Shaping a minibinder for a STAS/SEC14 domain-containing protein from Mesonia

An arginine sits at the end of one of the target's helices, its long, positively charged side chain next in sequence to a phenylalanine. The pair belongs to a site of helices and loops on a STAS/SEC14 domain-containing protein from Mesonia. Every structure and binding outcome here is computed, with the verdicts drawn from predicted interfaces rather than from experiment.

The target sequence, which may be one domain of the protein: MPRTSPIIVISNEISTVEIYESYAISTITEGLALDHEHIDWFSDLFDKYYPNTKFGYIANRVNAYSINPLTYYRTAQYKNLSAFAIVCKSQRQKDMAFYEKRFYNKPFNVFMEIENAINWVEETI

The starting binder, a helical minibinder of 75 residues: NNLTPEETDAIMHELLKELSDSGYADGVMADFQRSMEAAFDQGGTDADFQQVHVDLVEALKAEVVAYRRQKRLQQ

Structure prediction before any mutation:
Amino acid sequence: MPRTSPIIVISNEISTVEIYESYAISTITEGLALDHEHIDWFSDLFDKYYPNTKFGYIANRVNAYSINPLTYYRTAQYKNLSAFAIVCKSQRQKDMAFYEKRFYNKPFNVFMEIENAINWVEETI
Amino acid sequence: NNLTPEETDAIMHELLKELSDSGYADGVMADFQRSMEAAFDQGGTDADFQQVHVDLVEALKAEVVAYRRQKRLQQ
């Protein structure tokens, strides 16, 4: 399925986020230790662009960063977020992402290619 | 006590639900993260990874007890 252009691209010290109609693709900043304060920023962003529609989130793991696993439990409670996908660039990233899945109690999946993540999100929401 | 991964995750989610934004889980989760990374770096088996998750559940249980005690004292 061909990838359309994003509605808007938002970038700051946390992430570069491409907003599409039903999903967002995020590239987290190299070296960031993702924690609760960063989830607050994502929550505000998604309230702005997806206030009344189901959407998916795609983490495009181009950069190395770390995640406090508690943030997954918190993001699972976010309204309208119906699918969480991770796109990995290596087998080590994929193996680690499967352990992260254990903290998330909504649809969560791991891919090696962005187009497969987009297709899965669009089918799952 | 030989919990399956699914049973371990179910218990973990219930404990984290109670500790949510309290801050009581933070240290335990940092310890868990280090243990998972160490197991990965050492080529750990599935049993090793499951044991790390079981240890997390036990640590979270202790934090839930402490959290409940503190809440009672604040009333």
């Amino acid at each position: 399925m061909p990838r359309t252009s994003p509605i808007i691209v938002i970038s700051n010290e946390i992430s570069t986020v491409e907003i599409y109609e039903s999903y967002a693709i995020s590239t987290i900043t190299e070296g960031l230790a993702l924690d609760h304060e960063h989830i607050d920023w994502f929550s505000d962003l998604f309230d702005k662009y997806y206030p009344n529609t189901k959407f998916g989130y795609i983490a495009n793991r181009v950069n190395a960063y770390s995640i406090n696993p508690l943030t997954y439990y918190r993001t699972a409670q976010y309204k309208n977020l119906s699918a969480f996908a991770i796109v990995c660039k290596s087998q080590r990233q994929k193996d680690m992402a499967f352990y992260e899945k254990r903290f998330y109690n909504k649809p969560f999946n791991v891919f090696m290619e962005i187009e497969n993540a987009i297709n899965w999100v669009e089918e799952t929401i | 006590n030989n919990l399956t991964p699914e049973e371990t995750d179910a218990i973990m989610h219930e404990l984290l639900k109670e500790l949510s934004d309290s801050g009581y889980a933070d240290g335990v989760m940092a310890d868990f993260q280090r243990s998972m990374e160490a197991a990965f770096d050492q080529g750990g088996t599935d049993a090793d990874f499951q044991q790390v998750h079981v240890d997390l559940v036990e640590a979270l249980k202790a934090e839930v007890v402490a959290y409940r005690r503190q809440k009672r004292l604040q009333q």

The arginine is the target's R102, and its neighbour F103 begins a loop. Nearby, the target's R92, D95, M96 and Y99 line the helix leading to R102, while I67 and N68 lead into another helix bearing P69, L70 and Y73. Each round makes a substitution in the template, meaning the best binder so far, and is judged against it.

Round 1 tries Q33E in the binder's second helix, where glutamine hydrogen-bonds to the backbone of the target's I67. According to the prediction, the binder is no better or worse at holding the target. The glutamate gives up that bond and rests against the target's P69, while the binder's F49 loses touch with the target's Y99. The hydrogen bond appears dispensable, and the template stays.

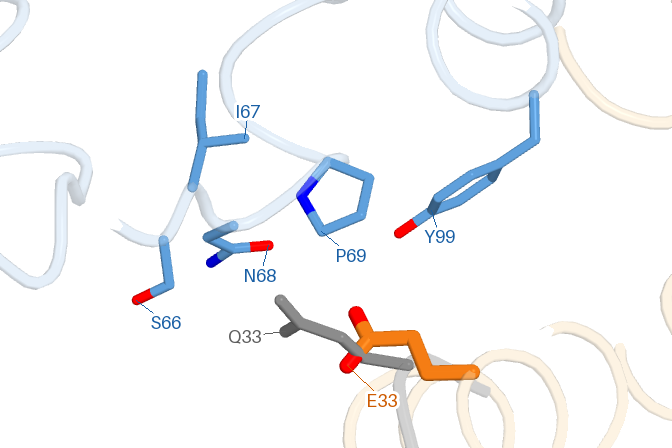
Q33E near the target's I67, N68 and P69, with the old side chain gray, the new one orange and target residues blue. Only one of the repeated predictions is pictured each time, with dashes for its possible hydrogen bonds; a bond that most other predictions lack is treated as absent in the text.

Round 2 tries A25M, also in the second helix, at an alanine touching the target's L70. The modelled complex seems just as tightly bound. Methionine meets the same leucine and finds no new partner, so its extra length probably buries little useful surface. Alanine stays.

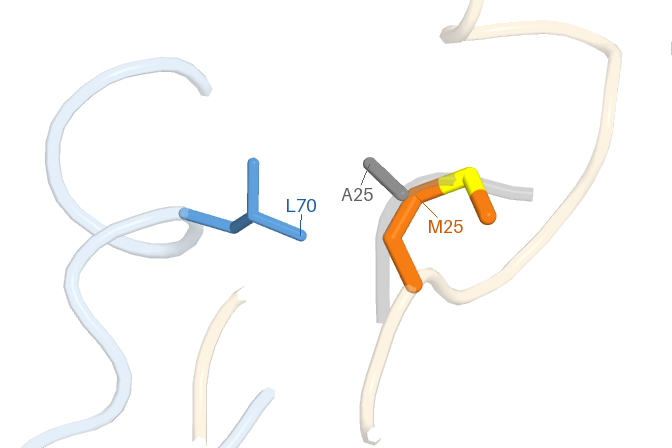
A25M beside the target's L70.

Round 3 tries H53R in the third helix. The histidine lies against the target's Y99 and R102 and hydrogen-bonds to the latter. Predicted affinity drops sharply, and the substitution is discarded. The variant cannot be placed on the target with confidence, so there are no new contacts to read. A likely cause is that a flat ring has given way to a long, positive side chain right beside the target's own arginine.

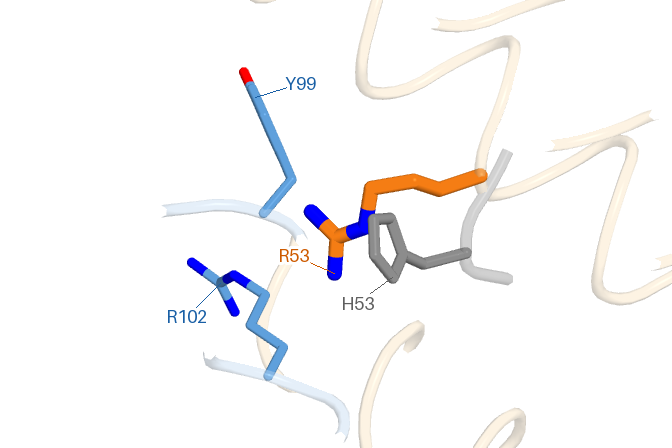
H53R with the target's Y99 and R102.

Round 4 tries Q50W, a turn earlier in that helix, where glutamine hydrogen-bonds to the target's R102. Set against the template, the variant's predicted affinity comes out behind. Its binding position is again uncertain. Tryptophan is bulky and lacks the side-chain oxygen that can accept a hydrogen bond from arginine, and either difference could account for the loss. Glutamine stays.

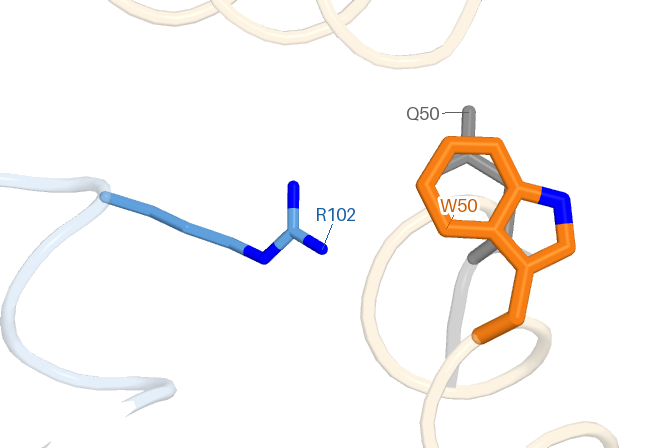
Q50W beside the target's R102.

Round 5 tries F49S, at a third-helix phenylalanine that leans on the target's Y99. With this substitution, the complex is expected to form less readily, so it is dropped. No dependable arrangement of the two proteins emerges. Swapping a large ring for a small polar group may leave a cavity among the binder's helices, close to the interface.

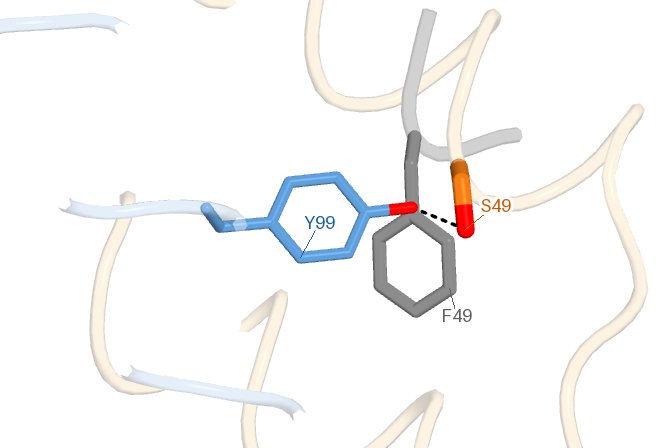
F49S beside the target's Y99.

Round 6 tries F49Y, replacing the same neighbour of the target's Y99. Predicted binding is on par with that of the template, which is retained. The tyrosine makes no consistent contact with the target. Meanwhile the binder's F32 picks up Y99, and its F40 trades Y99 for the target's R92. Taken with the serine result, this suggests that position 49 matters more for its aromatic bulk than for touching Y99 itself.

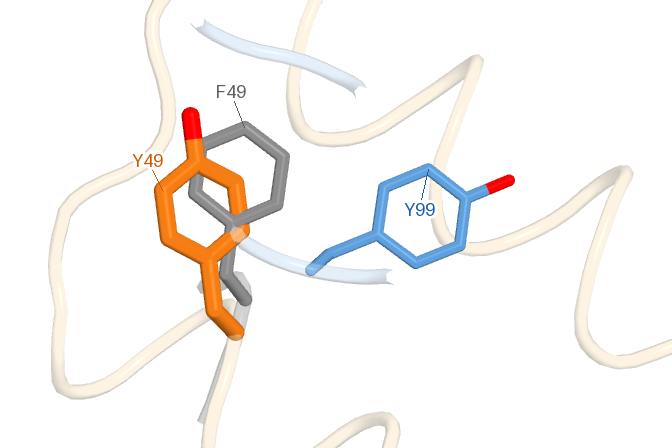
F49Y beside the target's Y99.

Round 7 tries A25R, returning to the alanine by the target's L70. The prediction has the binder holding the target about as well as before, and alanine remains. The arginine forms no lasting contact with the target. A flexible side chain here can presumably turn toward solvent, where its charge costs little.

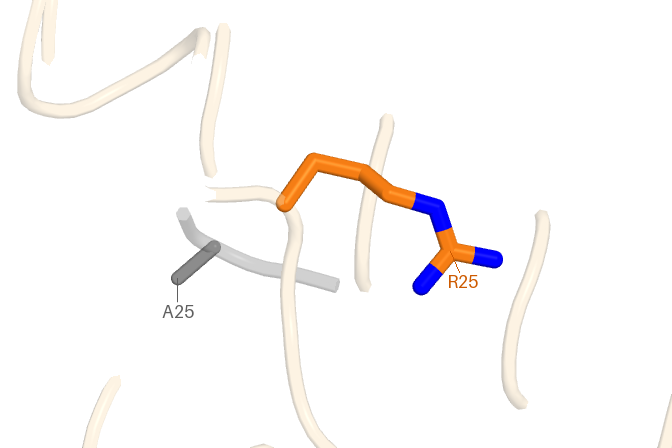
A25R, with the old binder laid onto the new pose and no target residue near enough to be drawn.

Round 8 tries Q50E, at the glutamine hydrogen-bonded to the target's R102. With this substitution, the modelled complex seems more tightly bound. The glutamate forms a salt bridge with R102. Glutamine and glutamate are almost the same size, so the gain probably comes from adding a complementary charge where the reach already suits. Q50E enters the template.

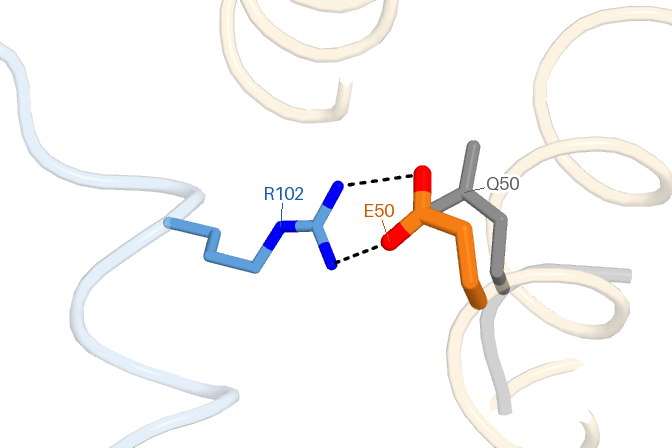
Q50E beside the target's R102.

Round 9 tries H13A in the first helix. This histidine hydrogen-bonds to the backbone of the target's R102 and sits against F103. Predicted affinity goes down. Alanine loses both interactions and touches the target's Y73 instead. A methyl group cannot donate a hydrogen bond or cover as much surface as a ring, though this round cannot tell which loss matters more. Histidine is kept.

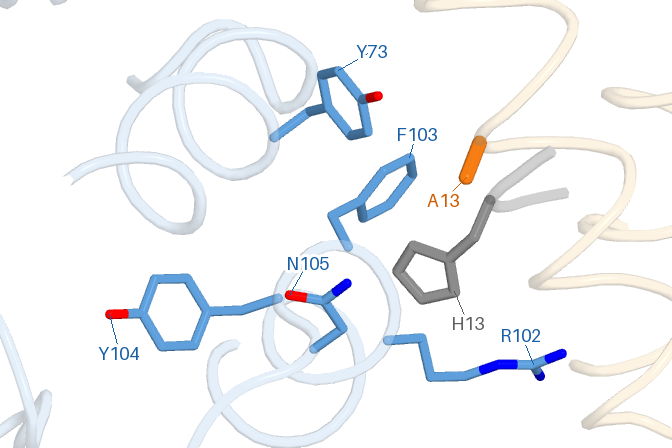
H13A among the target's Y73, R102, F103 and Y104.

Round 10 tries A25V, again at the alanine touching the target's L70. The variant comes out behind the template in computed affinity and is set aside. Valine still touches L70, so the contacts do not explain the loss. One possibility is that its branch, close to the backbone, fits this stretch of helix poorly, whereas methionine and arginine are unbranched there and can bend away.

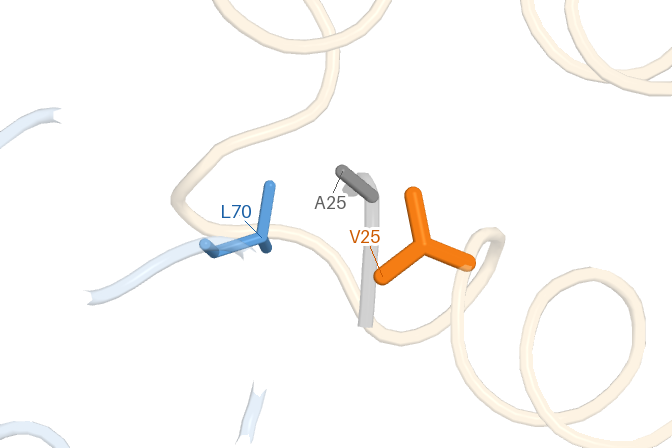
A25V beside the target's L70.

Round 11 tries M29K in the second helix, where methionine nestles among the target's P69, L70 and F103. The complex is predicted to form less readily. Lysine leaves all of those partners, touches the target's N68 and makes a salt bridge with the target's D35. The binder's L16 also loses contact with F103. The new charge pair apparently cannot repay the lost hydrophobic packing, and methionine stays.

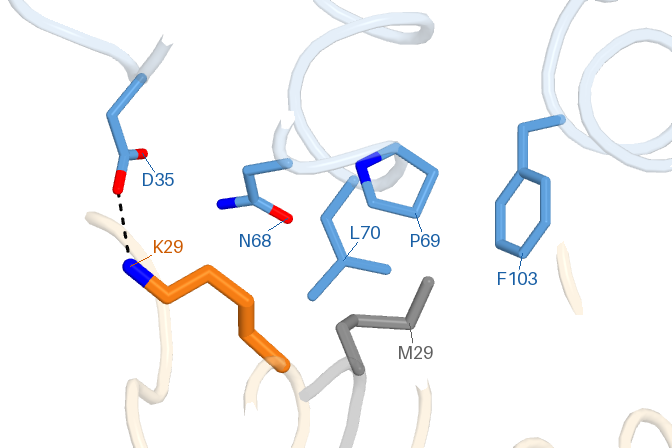
M29K with the target's D35, N68, P69, L70 and F103.

Round 12 tries L16T, at a first-helix leucine that reaches the target's L70 and F103. Predicted binding is worse than the template's, so leucine is retained. Threonine keeps L70 but no longer meets F103. Being shorter and more polar, it probably leaves this hydrophobic patch less well covered.

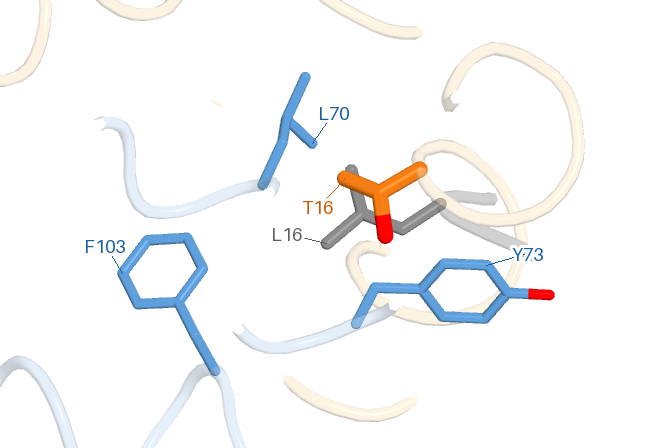
L16T with the target's L70, Y73 and F103.

Round 13 tries D9H in the first helix, where aspartate lies against the target's R102 and forms a salt bridge with it. According to the prediction, the binder becomes far worse at holding the target, and the substitution is rejected. The model offers no trustworthy placement for it. Losing the negative charge beside R102 is the likely reason, although the added bulk of the ring could contribute.

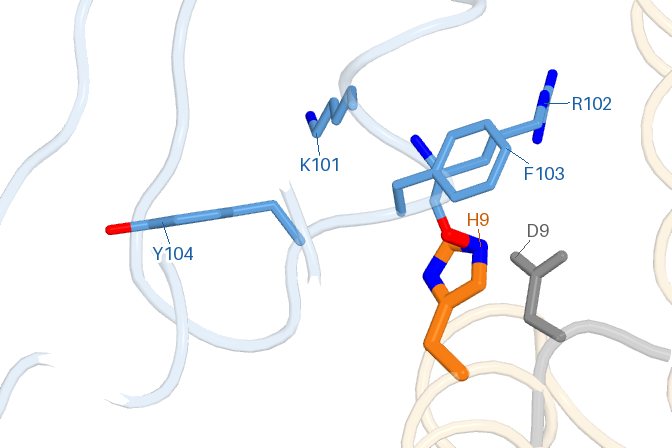
D9H near the target's K101, R102, F103 and Y104.

Round 14 tries H53F, at the histidine that touches the target's Y99 and both touches and hydrogen-bonds to R102. The computed complex seems more tightly bound. Phenylalanine cannot make the hydrogen bond, but it keeps contact with both residues and reaches the target's F103 too. This spot seems to prefer a nonpolar ring, which suits aromatic neighbours and can lie against an arginine without repelling it. That reading also fits the result for H53R. H53F joins Q50E in the template.

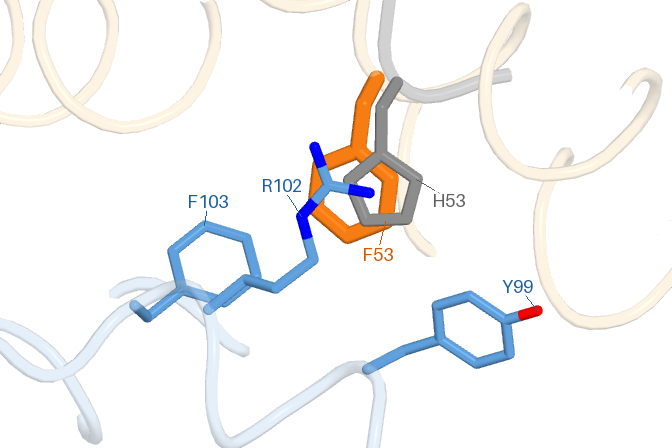
H53F with the target's Y99, R102 and F103.

Round 15 tries F32Y in the second helix, where the template's phenylalanine touches the target's P69 and F103. Predicted affinity holds level. Tyrosine keeps the same partners, suggesting that the shared ring does the work and the hydroxyl adds little. Elsewhere, the binder's L16, which now lies against the target's Y73, shifts to L70, and the binder's K17 takes up Y73. The template is unchanged.

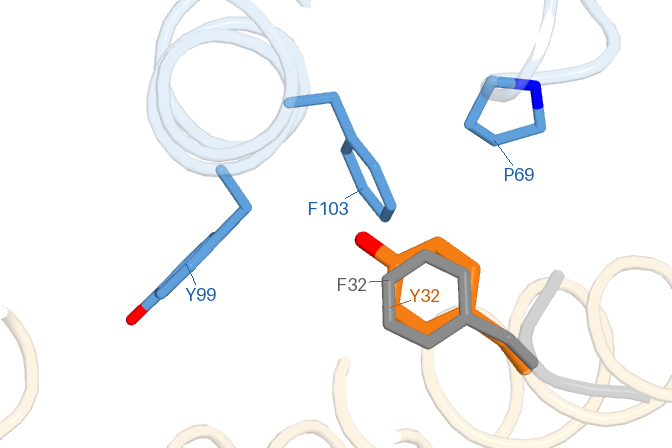
F32Y with the target's P69, Y99 and F103.

Round 16 tries M29I, at the methionine among the target's P69, L70 and F103. The variant's predicted affinity comes out ahead of the template's. Isoleucine keeps P69 and L70 but lets go of F103. The binder's L16 and K17 shift just as they do with F32Y, so that rearrangement alone is unlikely to explain the gain. A stiffer hydrophobic side chain may fit the proline and leucine more snugly, while remaining nonpolar as lysine does not. M29I is carried forward.

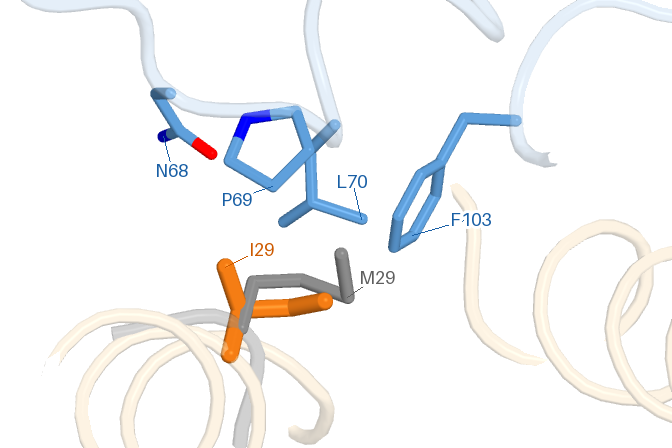
M29I with the target's N68, P69, L70 and F103.

Round 17 tries M12R, at a first-helix methionine resting on the target's F103. The complex is expected to form much less readily, and no reliable bound structure is found. Arginine would put a charge into the hydrophobic surroundings of F103, near the positive R102, which plausibly explains so large a loss. Methionine stays.

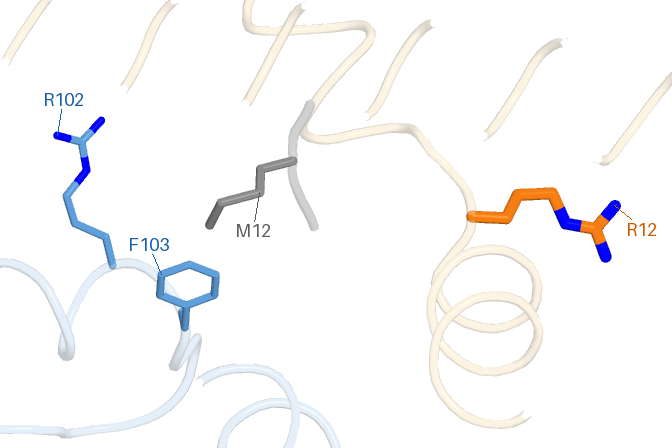
M12R with the target's R102 and F103, the variant laid onto the earlier design's pose.

Round 18 tries T8V in the first helix, where threonine only grazes the target's R102. Predicted binding matches that of the template. Valine has a similar shape and makes the same marginal contact, so the threonine hydroxyl seems to contribute little. The substitution is not kept.

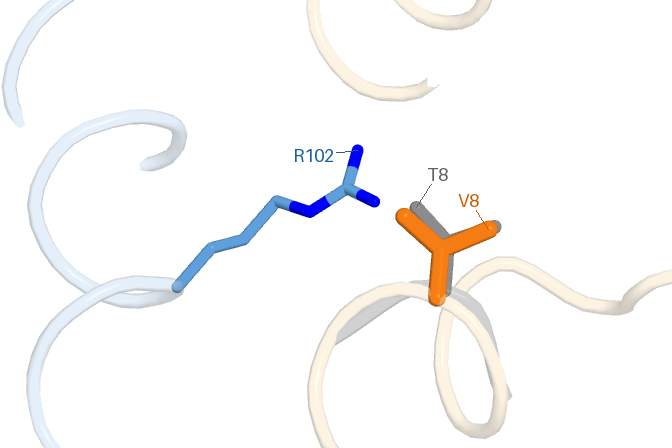
T8V near the target's R102.

The best design overall carries Q50E, H53F and M29I. It is predicted to bind far better than the starting binder, and its interface is modelled with confidence.

Its sequence: NNLTPEETDAIMHELLKELSDSGYADGVIADFQRSMEAAFDQGGTDADFEQVFVDLVEALKAEVVAYRRQKRLQQ

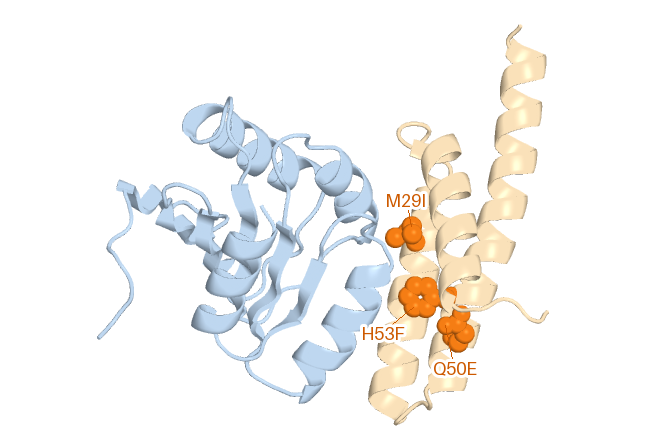
The whole final complex, with the target pale blue, the binder pale orange and side chains that differ from the start as orange spheres.

The predictions favor a binder that meets the target's R102 with acidic side chains, at binder positions 9 and 50, and surrounds the target's F103 with nonpolar ones. The binder's M12, L16 and F53 belong to that enclosure, with phenylalanine or tyrosine at 32. Histidine at 13 adds a ring against F103 and a hydrogen bond to the target's backbone. Position 29 does best with isoleucine against the target's P69 and L70, and position 49 favors an aromatic ring. The binder's M36 and F40 on the target's Y99, its L56 on F103 and its D41 paired with R92 also form part of the modelled interface, but their importance is untested.

Binder positions 8, 25 and 33 appear more forgiving, apart from valine at 25. The predictions argue against positive charge at 12, 29 or 53, even where a new salt bridge forms, as it does at 29. They also disfavor removing the acid at 9, putting tryptophan at 50, and shrinking the side chains at 13, 16 or 49.